# Fitting a helical minibinder to a methionine sulfoxide reductase

The starting design is a 69-residue minibinder that lays its second helix across the surface of a bacterial peptide-methionine (R)-S-oxide reductase.

Target sequence: MSNDLTEEQKNILYNSGTEMPGTSNLLDEKRSGTYVSADKGLPVFRSETKFESGTGWPSFYDVNKENIIIKEDTSHGMIRKEILSKEGEHLGHVFNDGPNPTGLRYCINGLSLKFIPDED

Starting design: SKEELLKELEKEHARIRKALKKEFTKALKKARKKGDYKAVKKIKKAYTSHVSHLDWVYSQLYDAIEAIQ

Computed backbone of the complex, before any changes:
Amino acid sequence: MSNDLTEEQKNILYNSGTEMPGTSNLLDEKRSGTYVSADKGLPVFRSETKFESGTGWPSFYDVNKENIIIKEDTSHGMIRKEILSKEGEHLGHVFNDGPNPTGLRYCINGLSLKFIPDED
Amino acid sequence: SKEELLKELEKEHARIRKALKKEFTKALKKARKKGDYKAVKKIKKAYTSHVSHLDWVYSQLYDAIEAIQ
Repeated sequence: MSNDLTEEQKNILYNSGTEMPGTSNLLDEKRSGTYVSADKGLPVFRSETKFESGTGWPSFYDVNKENIIIKEDTSHGMIRKEILSKEGEHLGHVFNDGPNPTGLRYCINGLSLKFIPDED
Repeated sequence: SKEELLKELEKEHARIRKALKKEFTKALKKARKKGDYKAVKKIKKAYTSHVSHLDWVYSQLYDAIEAIQ
């Protein structure tokens, strides 16, 4: 895909960083389209699954399961499920407090994604 | 030690998180008793935002301590 990644994007994708809540430009993204992983360009989320969680991070209730890996993360006294792209890009975490139909909330760093709008 | 710092940080994170929840629960109860739906909505949004920022701050501190050689 593109090699124009910022240092913050690299830190999130490859050093498991977390962006500050409320800072992602994708929070206000409302167009129909696909969210791809920021370095490798793998399609991971569809706009139809995006919802307003109030957390300050982009949130989705479903995922393209073929393009992700789920790992248990027991760091910092918490048990969380880490979401990586299948190419090893750290994206965020998934929680069981999401909306119907899945009950899941994929809480994702906006800097780990790029948005590709659907064609008009 | 690194391990002692991490344990102490986890305790403080949990303590502050619990105190935050307690204060917002009190505020929600008051607003609900008054039937003030707009206040309930504002308080819920504020709580979610504060928790996100608290957790982010602690994630940065955890990462900094983990990086100690």

Along that helix, the binder's Thr48 rests against the target's Gly54 and Thr55. Binder Ser52 meets target Pro21, Thr55 and Trp57, hydrogen-bonding to the Thr55 backbone, and binder His53 also touches Pro21. Binder Trp56 lies against the target's Trp57 and its loop of Thr18, Glu19, Met20 and Pro21, hydrogen-bonding to the backbone of Thr18 and Glu19. On another target loop, His76 meets binder Tyr62, and Gly77 meets Glu10 from the binder's first helix.

All structures and changes in binding described here come from computation, and none has been checked by experiment. Each mutant is made from, and compared with, the working design, meaning the best one so far.

## The first helix and the Thr18 loop

What follows from changing the binder's glutamate 10 to isoleucine?

The mutant is predicted to bind more tightly. Glu10 touches only the target's Gly77, whereas Ile10 also reaches His76, and binder Ser59 comes against His76 too. A branched hydrocarbon may suit this loop better than a carboxylate with no charged partner. Ile10 is carried forward in the working design.

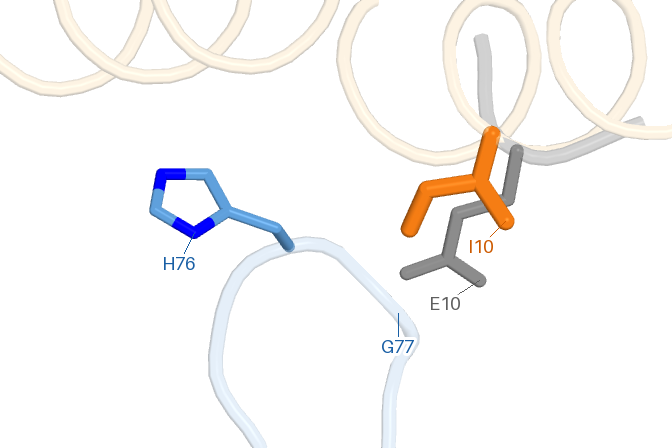
Glutamate 10 (gray) to isoleucine (orange), with the target's His76 and Gly77 in blue. In every panel, a dashed line is a polar contact in that particular model; the text follows the consensus of the predictions, so the two can differ.

How does the binder respond to changing tryptophan 56 to valine?

Predicted binding is far weaker. The mutant has no reliable placement on the target, so its contacts cannot be read. Valine is probably too small to cover target Thr18 through Pro21 and Trp57 as the indole ring does, and its side chain cannot form hydrogen bonds.

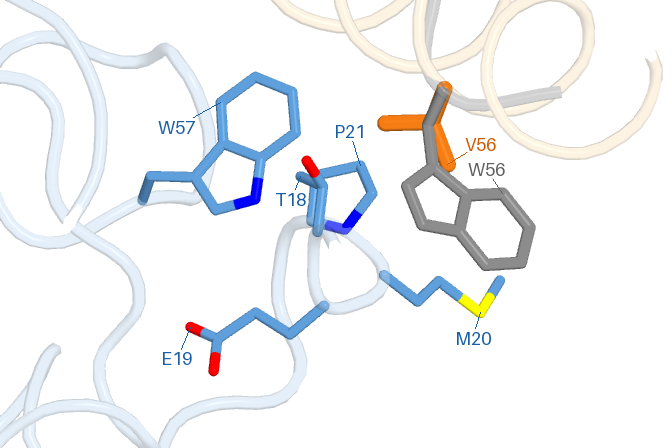
Tryptophan 56 to valine, overlaid on the earlier pose beside target Thr18 through Pro21 and Trp57.

## Along the second helix

What if the binder changes serine 49 to glycine, serine 59 to leucine and tyrosine 62 to lysine?

This is a much poorer predicted binder. Gly49, like the serine, only grazes target Gly54. Leu59 meets target Thr18 instead of His76, which Lys62 still touches and binder Tyr58 now joins. Binder Ile10 loses target Gly77, and binder Asp63 loses a hydrogen bond to His76. Those losses may matter, as may glycine's tendency to loosen helices.

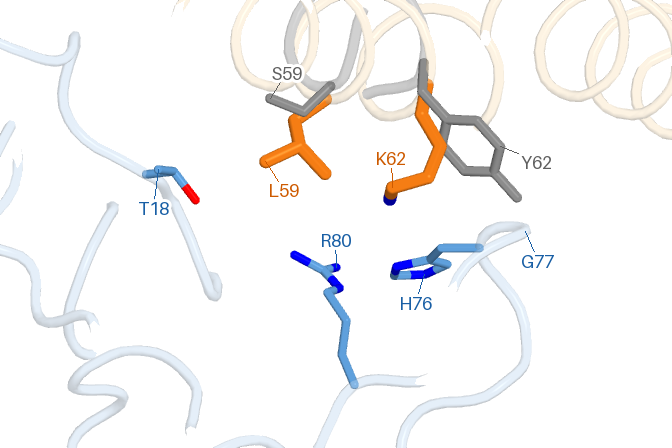
Serine 59 to leucine and tyrosine 62 to lysine, with target Thr18, His76, Gly77 and Arg80.

How does the binder fare with isoleucine 10 to serine, tryptophan 56 to tyrosine and glutamine 60 to asparagine?

It is predicted to bind much more weakly, and no dependable complex emerges. The replacements shrink side chains that meet the target's His76 and Thr18 loops, although Gln60 only brushes Thr18. This mutant alone cannot show which replacement is responsible.

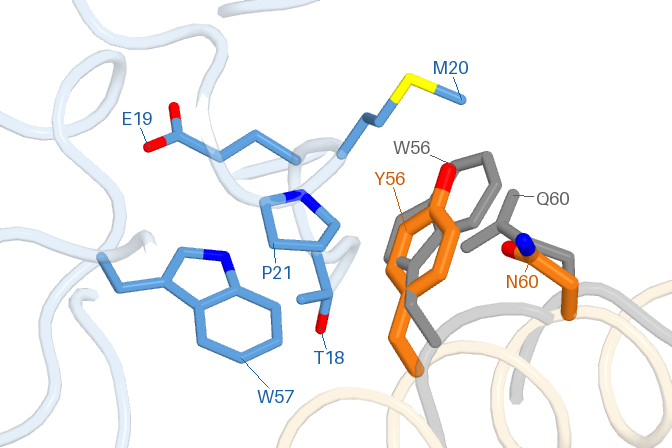
Tryptophan 56 to tyrosine and glutamine 60 to asparagine, with target Thr18 through Pro21 and Trp57.

What comes of changing the binder's histidine 53 to isoleucine, glutamine 60 to leucine and tyrosine 62 to glutamate?

The combination is expected to hurt greatly. Ile53 keeps target Pro21, Leu60 finds no lasting partner, and Glu62 trades target His76 for a salt bridge with Arg80. Binder Ser59 and Asp63 also lose His76, and binder Trp56 loses its hydrogen bond to target Glu19. The new charge pair apparently cannot make up for these losses.

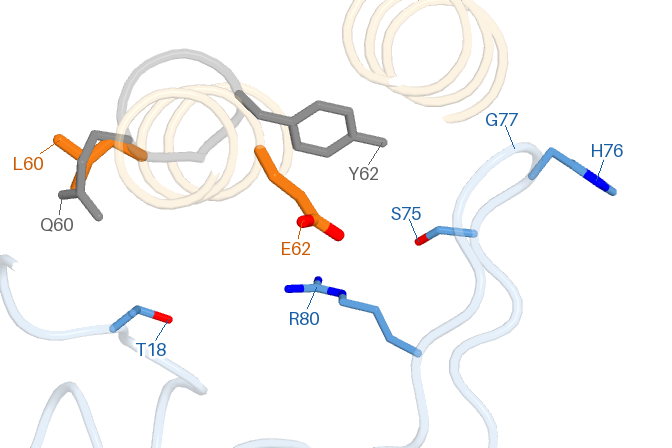
Tyrosine 62 to glutamate and glutamine 60 to leucine, with target Thr18, His76 and Arg80.

What happens when the binder changes serine 49 to alanine, serine 52 to aspartate and serine 59 to glutamate?

Predicted binding is stronger. Asp52 gives up target Pro21 and Thr55, keeps Trp57 and forms a salt bridge with Arg105. Glu59 keeps target His76 while adding contact with Met78, a hydrogen bond to Thr18 and a salt bridge with Arg80. Ala49 only skims target Gly54 and Thr55.

Elsewhere, binder His13 gains target Met78, binder Lys45 gains target Ser53, and binder His53 hydrogen-bonds to the target's Thr55 backbone. Binder Ile10 leaves target His76, and binder Thr48 leaves target Gly54 and Thr55. Pairing acids with the target's arginines is a plausible source of the gain, though the replacements arrive together. All three enter the working design.

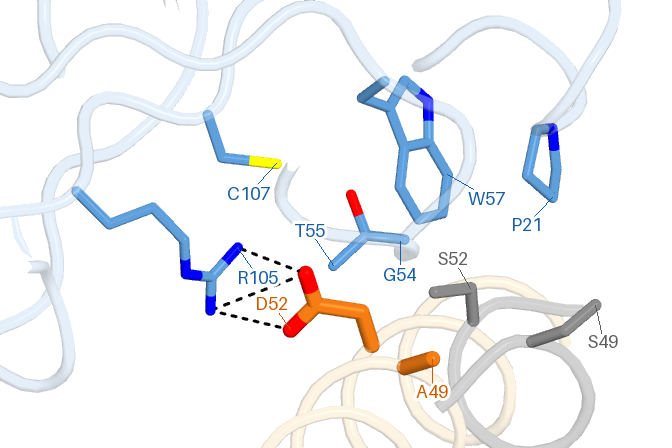
Serine 52 to aspartate and serine 49 to alanine, with target Gly54, Thr55, Trp57 and Arg105.

## Between the target's Arg80 and Arg105

What is the effect of changing the binder's isoleucine 10 to valine, aspartate 55 to asparagine and glutamate 59 to glycine?

The mutant is predicted to bind far more weakly, with no trustworthy placement. In the working design, Ile10 touches target Gly77 and Asp55 touches target Met78. Their replacements are fairly conservative, while glycine removes the whole side chain that pairs with target Arg80, making it a likely but unproven cause.

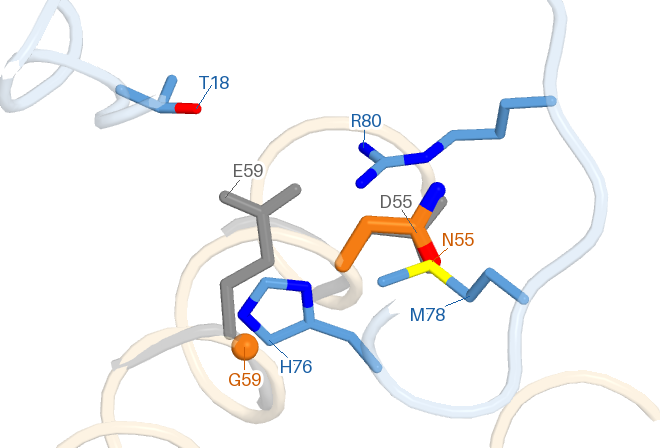
Glutamate 59 to glycine and aspartate 55 to asparagine, overlaid on the earlier pose beside target Thr18, His76, Met78 and Arg80.

How do threonine 48 to asparagine, glutamate 59 to valine and aspartate 63 to tyrosine affect the binder?

They make it a much poorer predicted binder. Position 48 moves from target Arg105 to Asp97. Val59 retains only target His76, and Tyr63 leans on His76 without the former hydrogen bond. Binder Tyr58 gains target His76 and Met78, while binder Ile10 loses target Gly77. The added aromatic contact seems a poor exchange for the polar links.

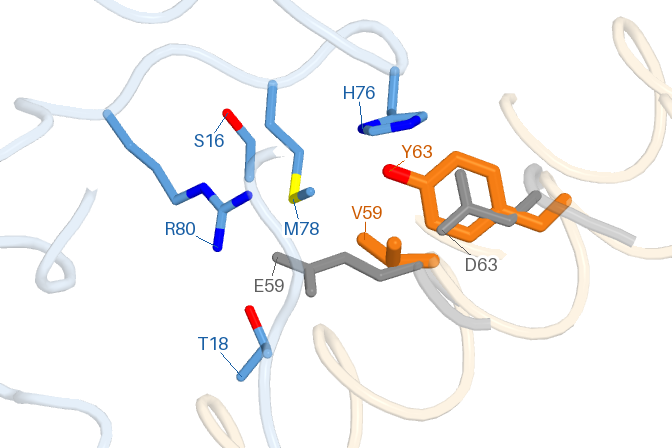
Glutamate 59 to valine and aspartate 63 to tyrosine, with target Thr18, His76, Met78 and Arg80.

What about changing the binder's aspartate 52 to alanine, histidine 53 to methionine and glutamine 60 to lysine?

Predicted binding is weaker. Ala52 touches target Thr55 and Trp57 but cannot pair with Arg105. Met53 keeps target Pro21 and adds Met20, giving up Trp57 and the hydrogen bond to Thr55. Lys60 gains a hydrogen bond to the target's Thr18 backbone, apparently too little to compensate.

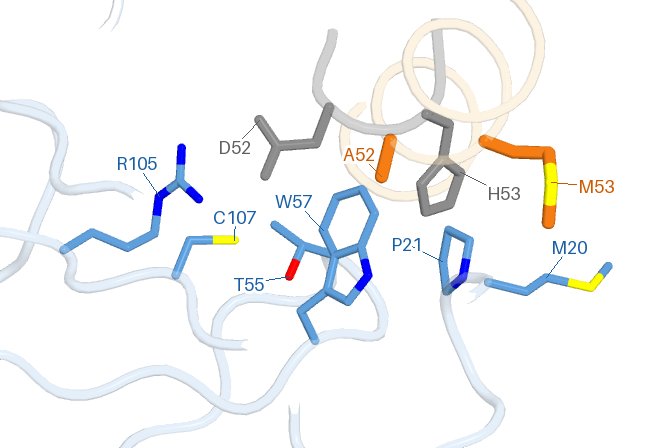
Aspartate 52 to alanine and histidine 53 to methionine, with target Met20, Pro21, Thr55, Trp57 and Arg105.

Where do lysine 45 to leucine, alanine 49 to glutamine and tryptophan 56 to leucine leave the binder?

It is predicted to bind much more weakly. Leu45 nearly loses target Ser53, while Gln49 settles against target Thr55 and hydrogen-bonds to the Gly54 backbone. Leu56 keeps most of tryptophan's neighbors but loses target Glu19 and the backbone hydrogen bonds. Hydrophobic contact alone may be insufficient there, though that replacement is not isolated.

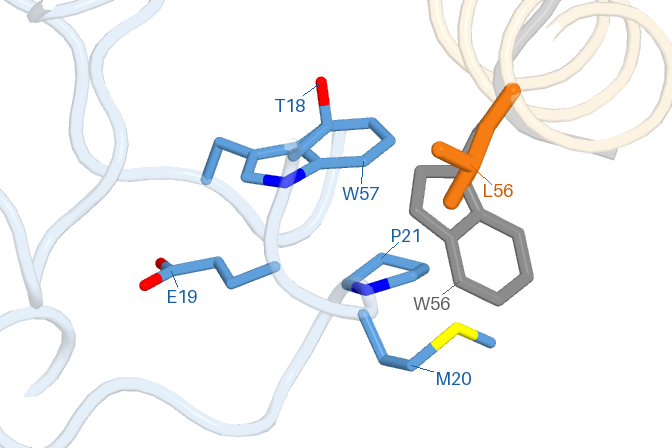
Tryptophan 56 to leucine, with target Thr18 through Pro21 and Trp57.

What results from changing the binder's alanine 49 to valine, histidine 53 to aspartate and glutamate 59 to lysine?

The set is expected to hurt badly, and the binder's position becomes uncertain. Judging from the working design, Lys59 would bring positive charge toward target Arg80, and Asp53 would put negative charge against the target's nonpolar Pro21 and Trp57. Val49 adds bulk near target Gly54. Any of these could contribute.

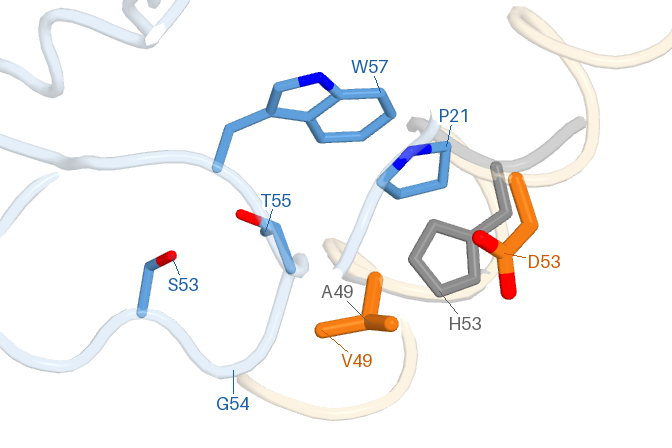
Histidine 53 to aspartate and alanine 49 to valine, overlaid on the earlier pose beside target Pro21, Gly54, Thr55 and Trp57.

What does changing the binder's glutamate 59 to proline do?

Predicted binding is far weaker, without a credible bound arrangement. Proline cannot reproduce glutamate's links to target Thr18 and Arg80. It also lacks the backbone hydrogen that a helix relies on, so it may distort the main binding surface.

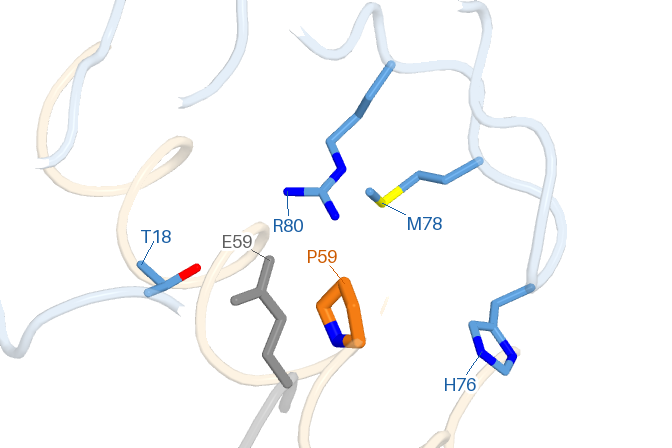
Glutamate 59 to proline, with target Thr18, His76, Met78 and Arg80.

## Around the target's Trp57 and Met78

How does the binder fare with tryptophan 56 to tyrosine alone?

Predicted binding is about the same, and the working design keeps Trp56. Tyr56 covers the same target residues, Thr18 through Pro21 and Trp57, without the backbone hydrogen bonds, and binder Asp52 gains target Thr55. Set beside valine and leucine, this suggests that a broad aromatic face matters more than those bonds. The earlier mutant containing Tyr56 may have suffered from its other replacements or its different parent design.

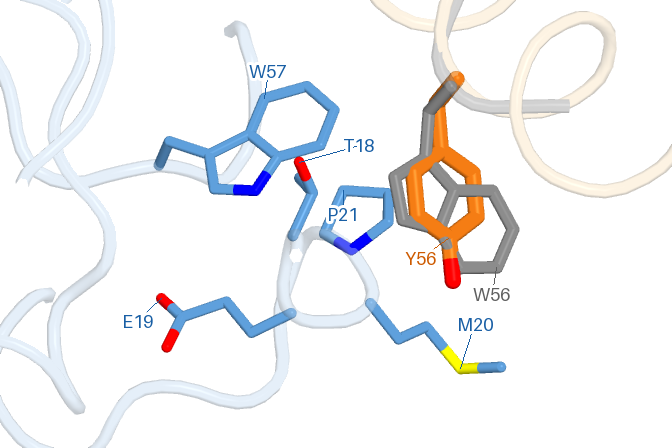
Tryptophan 56 to tyrosine, with target Thr18 through Pro21 and Trp57.

What if the binder changes aspartate 52 to tyrosine, glutamate 59 to isoleucine and tyrosine 62 to lysine?

It is a far poorer predicted binder and cannot be placed reliably. The acids that pair with target Arg105 and Arg80 disappear, along with the ring that rests on target His76. Lost charge pairing is a reasonable explanation, perhaps compounded by crowding from Tyr52.

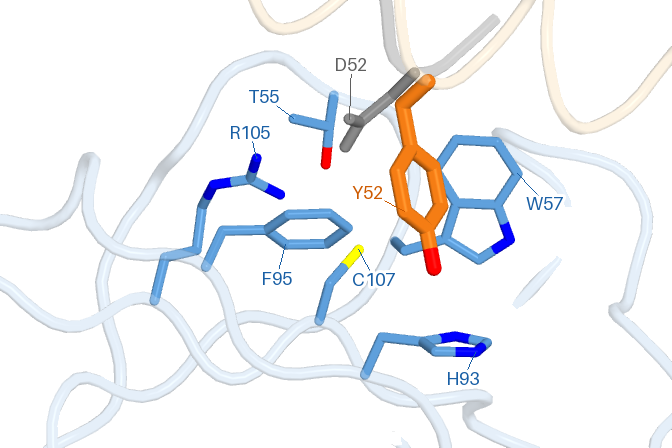
Aspartate 52 to tyrosine, with target Thr55, Trp57, His93, Phe95 and Arg105.

What follows from changing the binder's threonine 48 to aspartate, aspartate 52 to tyrosine and glutamate 59 to serine?

The mutant is predicted to bind much more weakly, and its contacts are unresolved. Thr48 touches target Arg105 in the working design, so an aspartate there could in principle pair with it. That possibility does not rescue a design lacking the acids at 52 and 59.

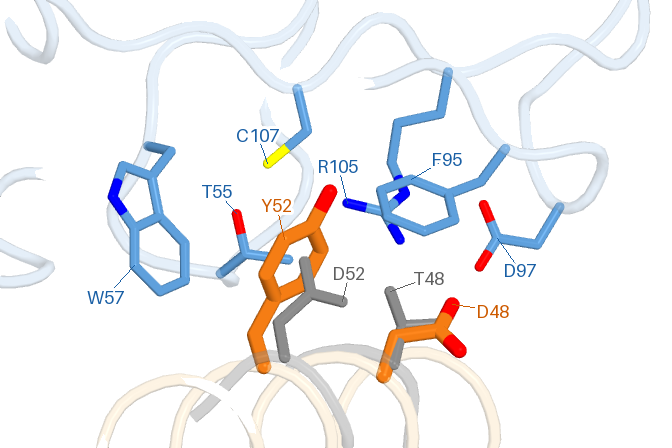
Aspartate 52 to tyrosine and threonine 48 to aspartate, overlaid on the earlier pose beside target Trp57, Asp97 and Arg105.

What is the effect of changing histidine 13 to methionine in the binder's first helix?

The replacement is expected to hurt. His13 lies against target Met78, whereas Met13 makes no consistent contact. Binder Ile10 also loses target Gly77, although binder Tyr58 gains target His76 and Met78. A flat ring may support Met78 better than a flexible chain does.

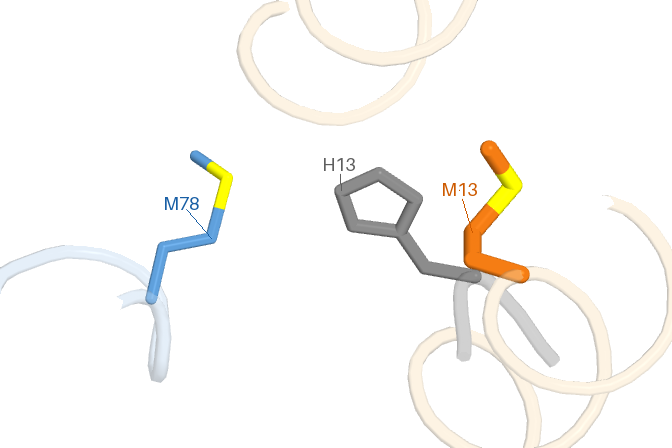
Histidine 13 to methionine, with target Met78.

How does the binder respond to alanine 49 to glutamate, aspartate 52 to valine and histidine 53 to asparagine?

Predicted binding is much weaker, with no settled complex to inspect. Val52 cannot form the salt bridge to target Arg105, and Asn53 lacks the ring that meets target Pro21 and Trp57. Glu49 adds charge where alanine hardly reaches the target. Their separate effects are unknown.

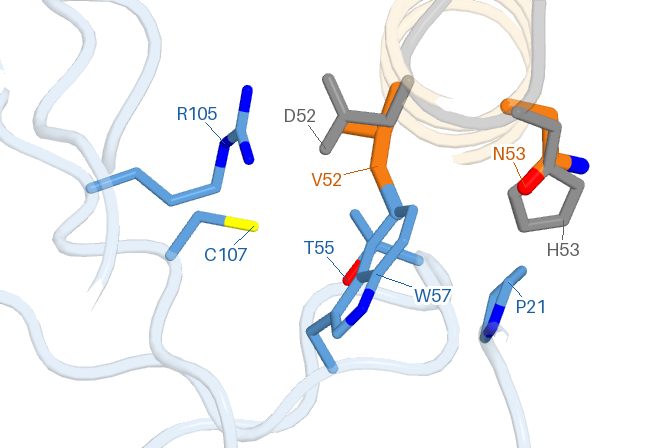
Aspartate 52 to valine and histidine 53 to asparagine, overlaid on the earlier pose beside target Pro21, Thr55, Trp57 and Arg105.

What happens on changing the binder's glutamate 59 to glutamine?

The mutant is predicted to bind more weakly. Gln59 hydrogen-bonds to target Arg80 in place of the salt bridge and loses Thr18, His76 and Met78. Binder Ile10 shifts from target Gly77 to His76, and binder Glu66 takes over from Asp63 in hydrogen-bonding to His76. Because glutamine is nearly the same size as glutamate, the comparison suggests that the charge itself matters.

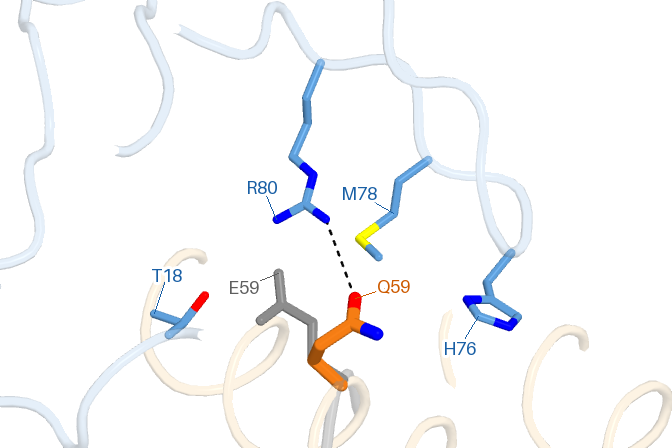
Glutamate 59 to glutamine, with target Thr18, His76, Met78 and Arg80.

## The whole interface

The best design overall carries glutamate 10 to isoleucine, serine 49 to alanine, serine 52 to aspartate and serine 59 to glutamate. It is predicted to bind far more tightly than the starting design, and its interface is modelled with confidence.

Final design: SKEELLKELIKEHARIRKALKKEFTKALKKARKKGDYKAVKKIKKAYTAHVDHLDWVYEQLYDAIEAIQ

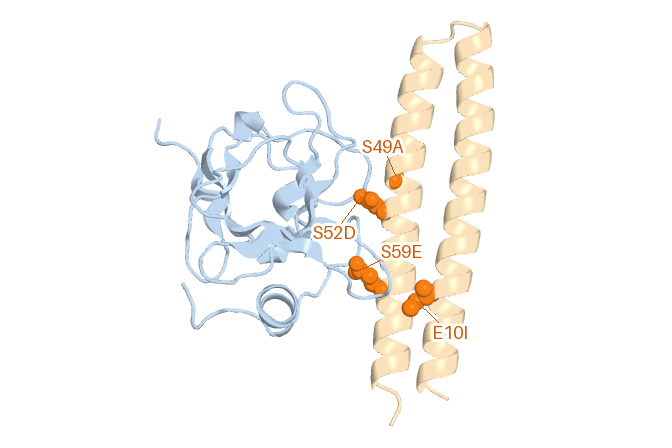
The final complex, with the target pale blue, the binder pale orange and side chains that differ from the start as orange spheres.

The predictions favor a helix with an aromatic center flanked by acids. At binder position 56, tryptophan or tyrosine covers the target's Thr18 loop and Trp57. Binder Glu59 pairs with target Arg80, and binder Asp52 with target Arg105. The case for Glu59 is firmer, since position 52 only ever changes alongside others.

Around that core, the predictions favor the binder's hydrophobic Ile10 near target Gly77 and its His13 ring against target Met78. Binder His53, facing target Pro21, Thr55 and Trp57, also appears worth keeping, as do binder Tyr62 and Asp63 at target His76, though that evidence comes from combined replacements.

The predictions argue against aliphatic side chains at binder position 56, neutral or positive ones at 59, loss of the acid at 52, and proline or glycine in the binding helix.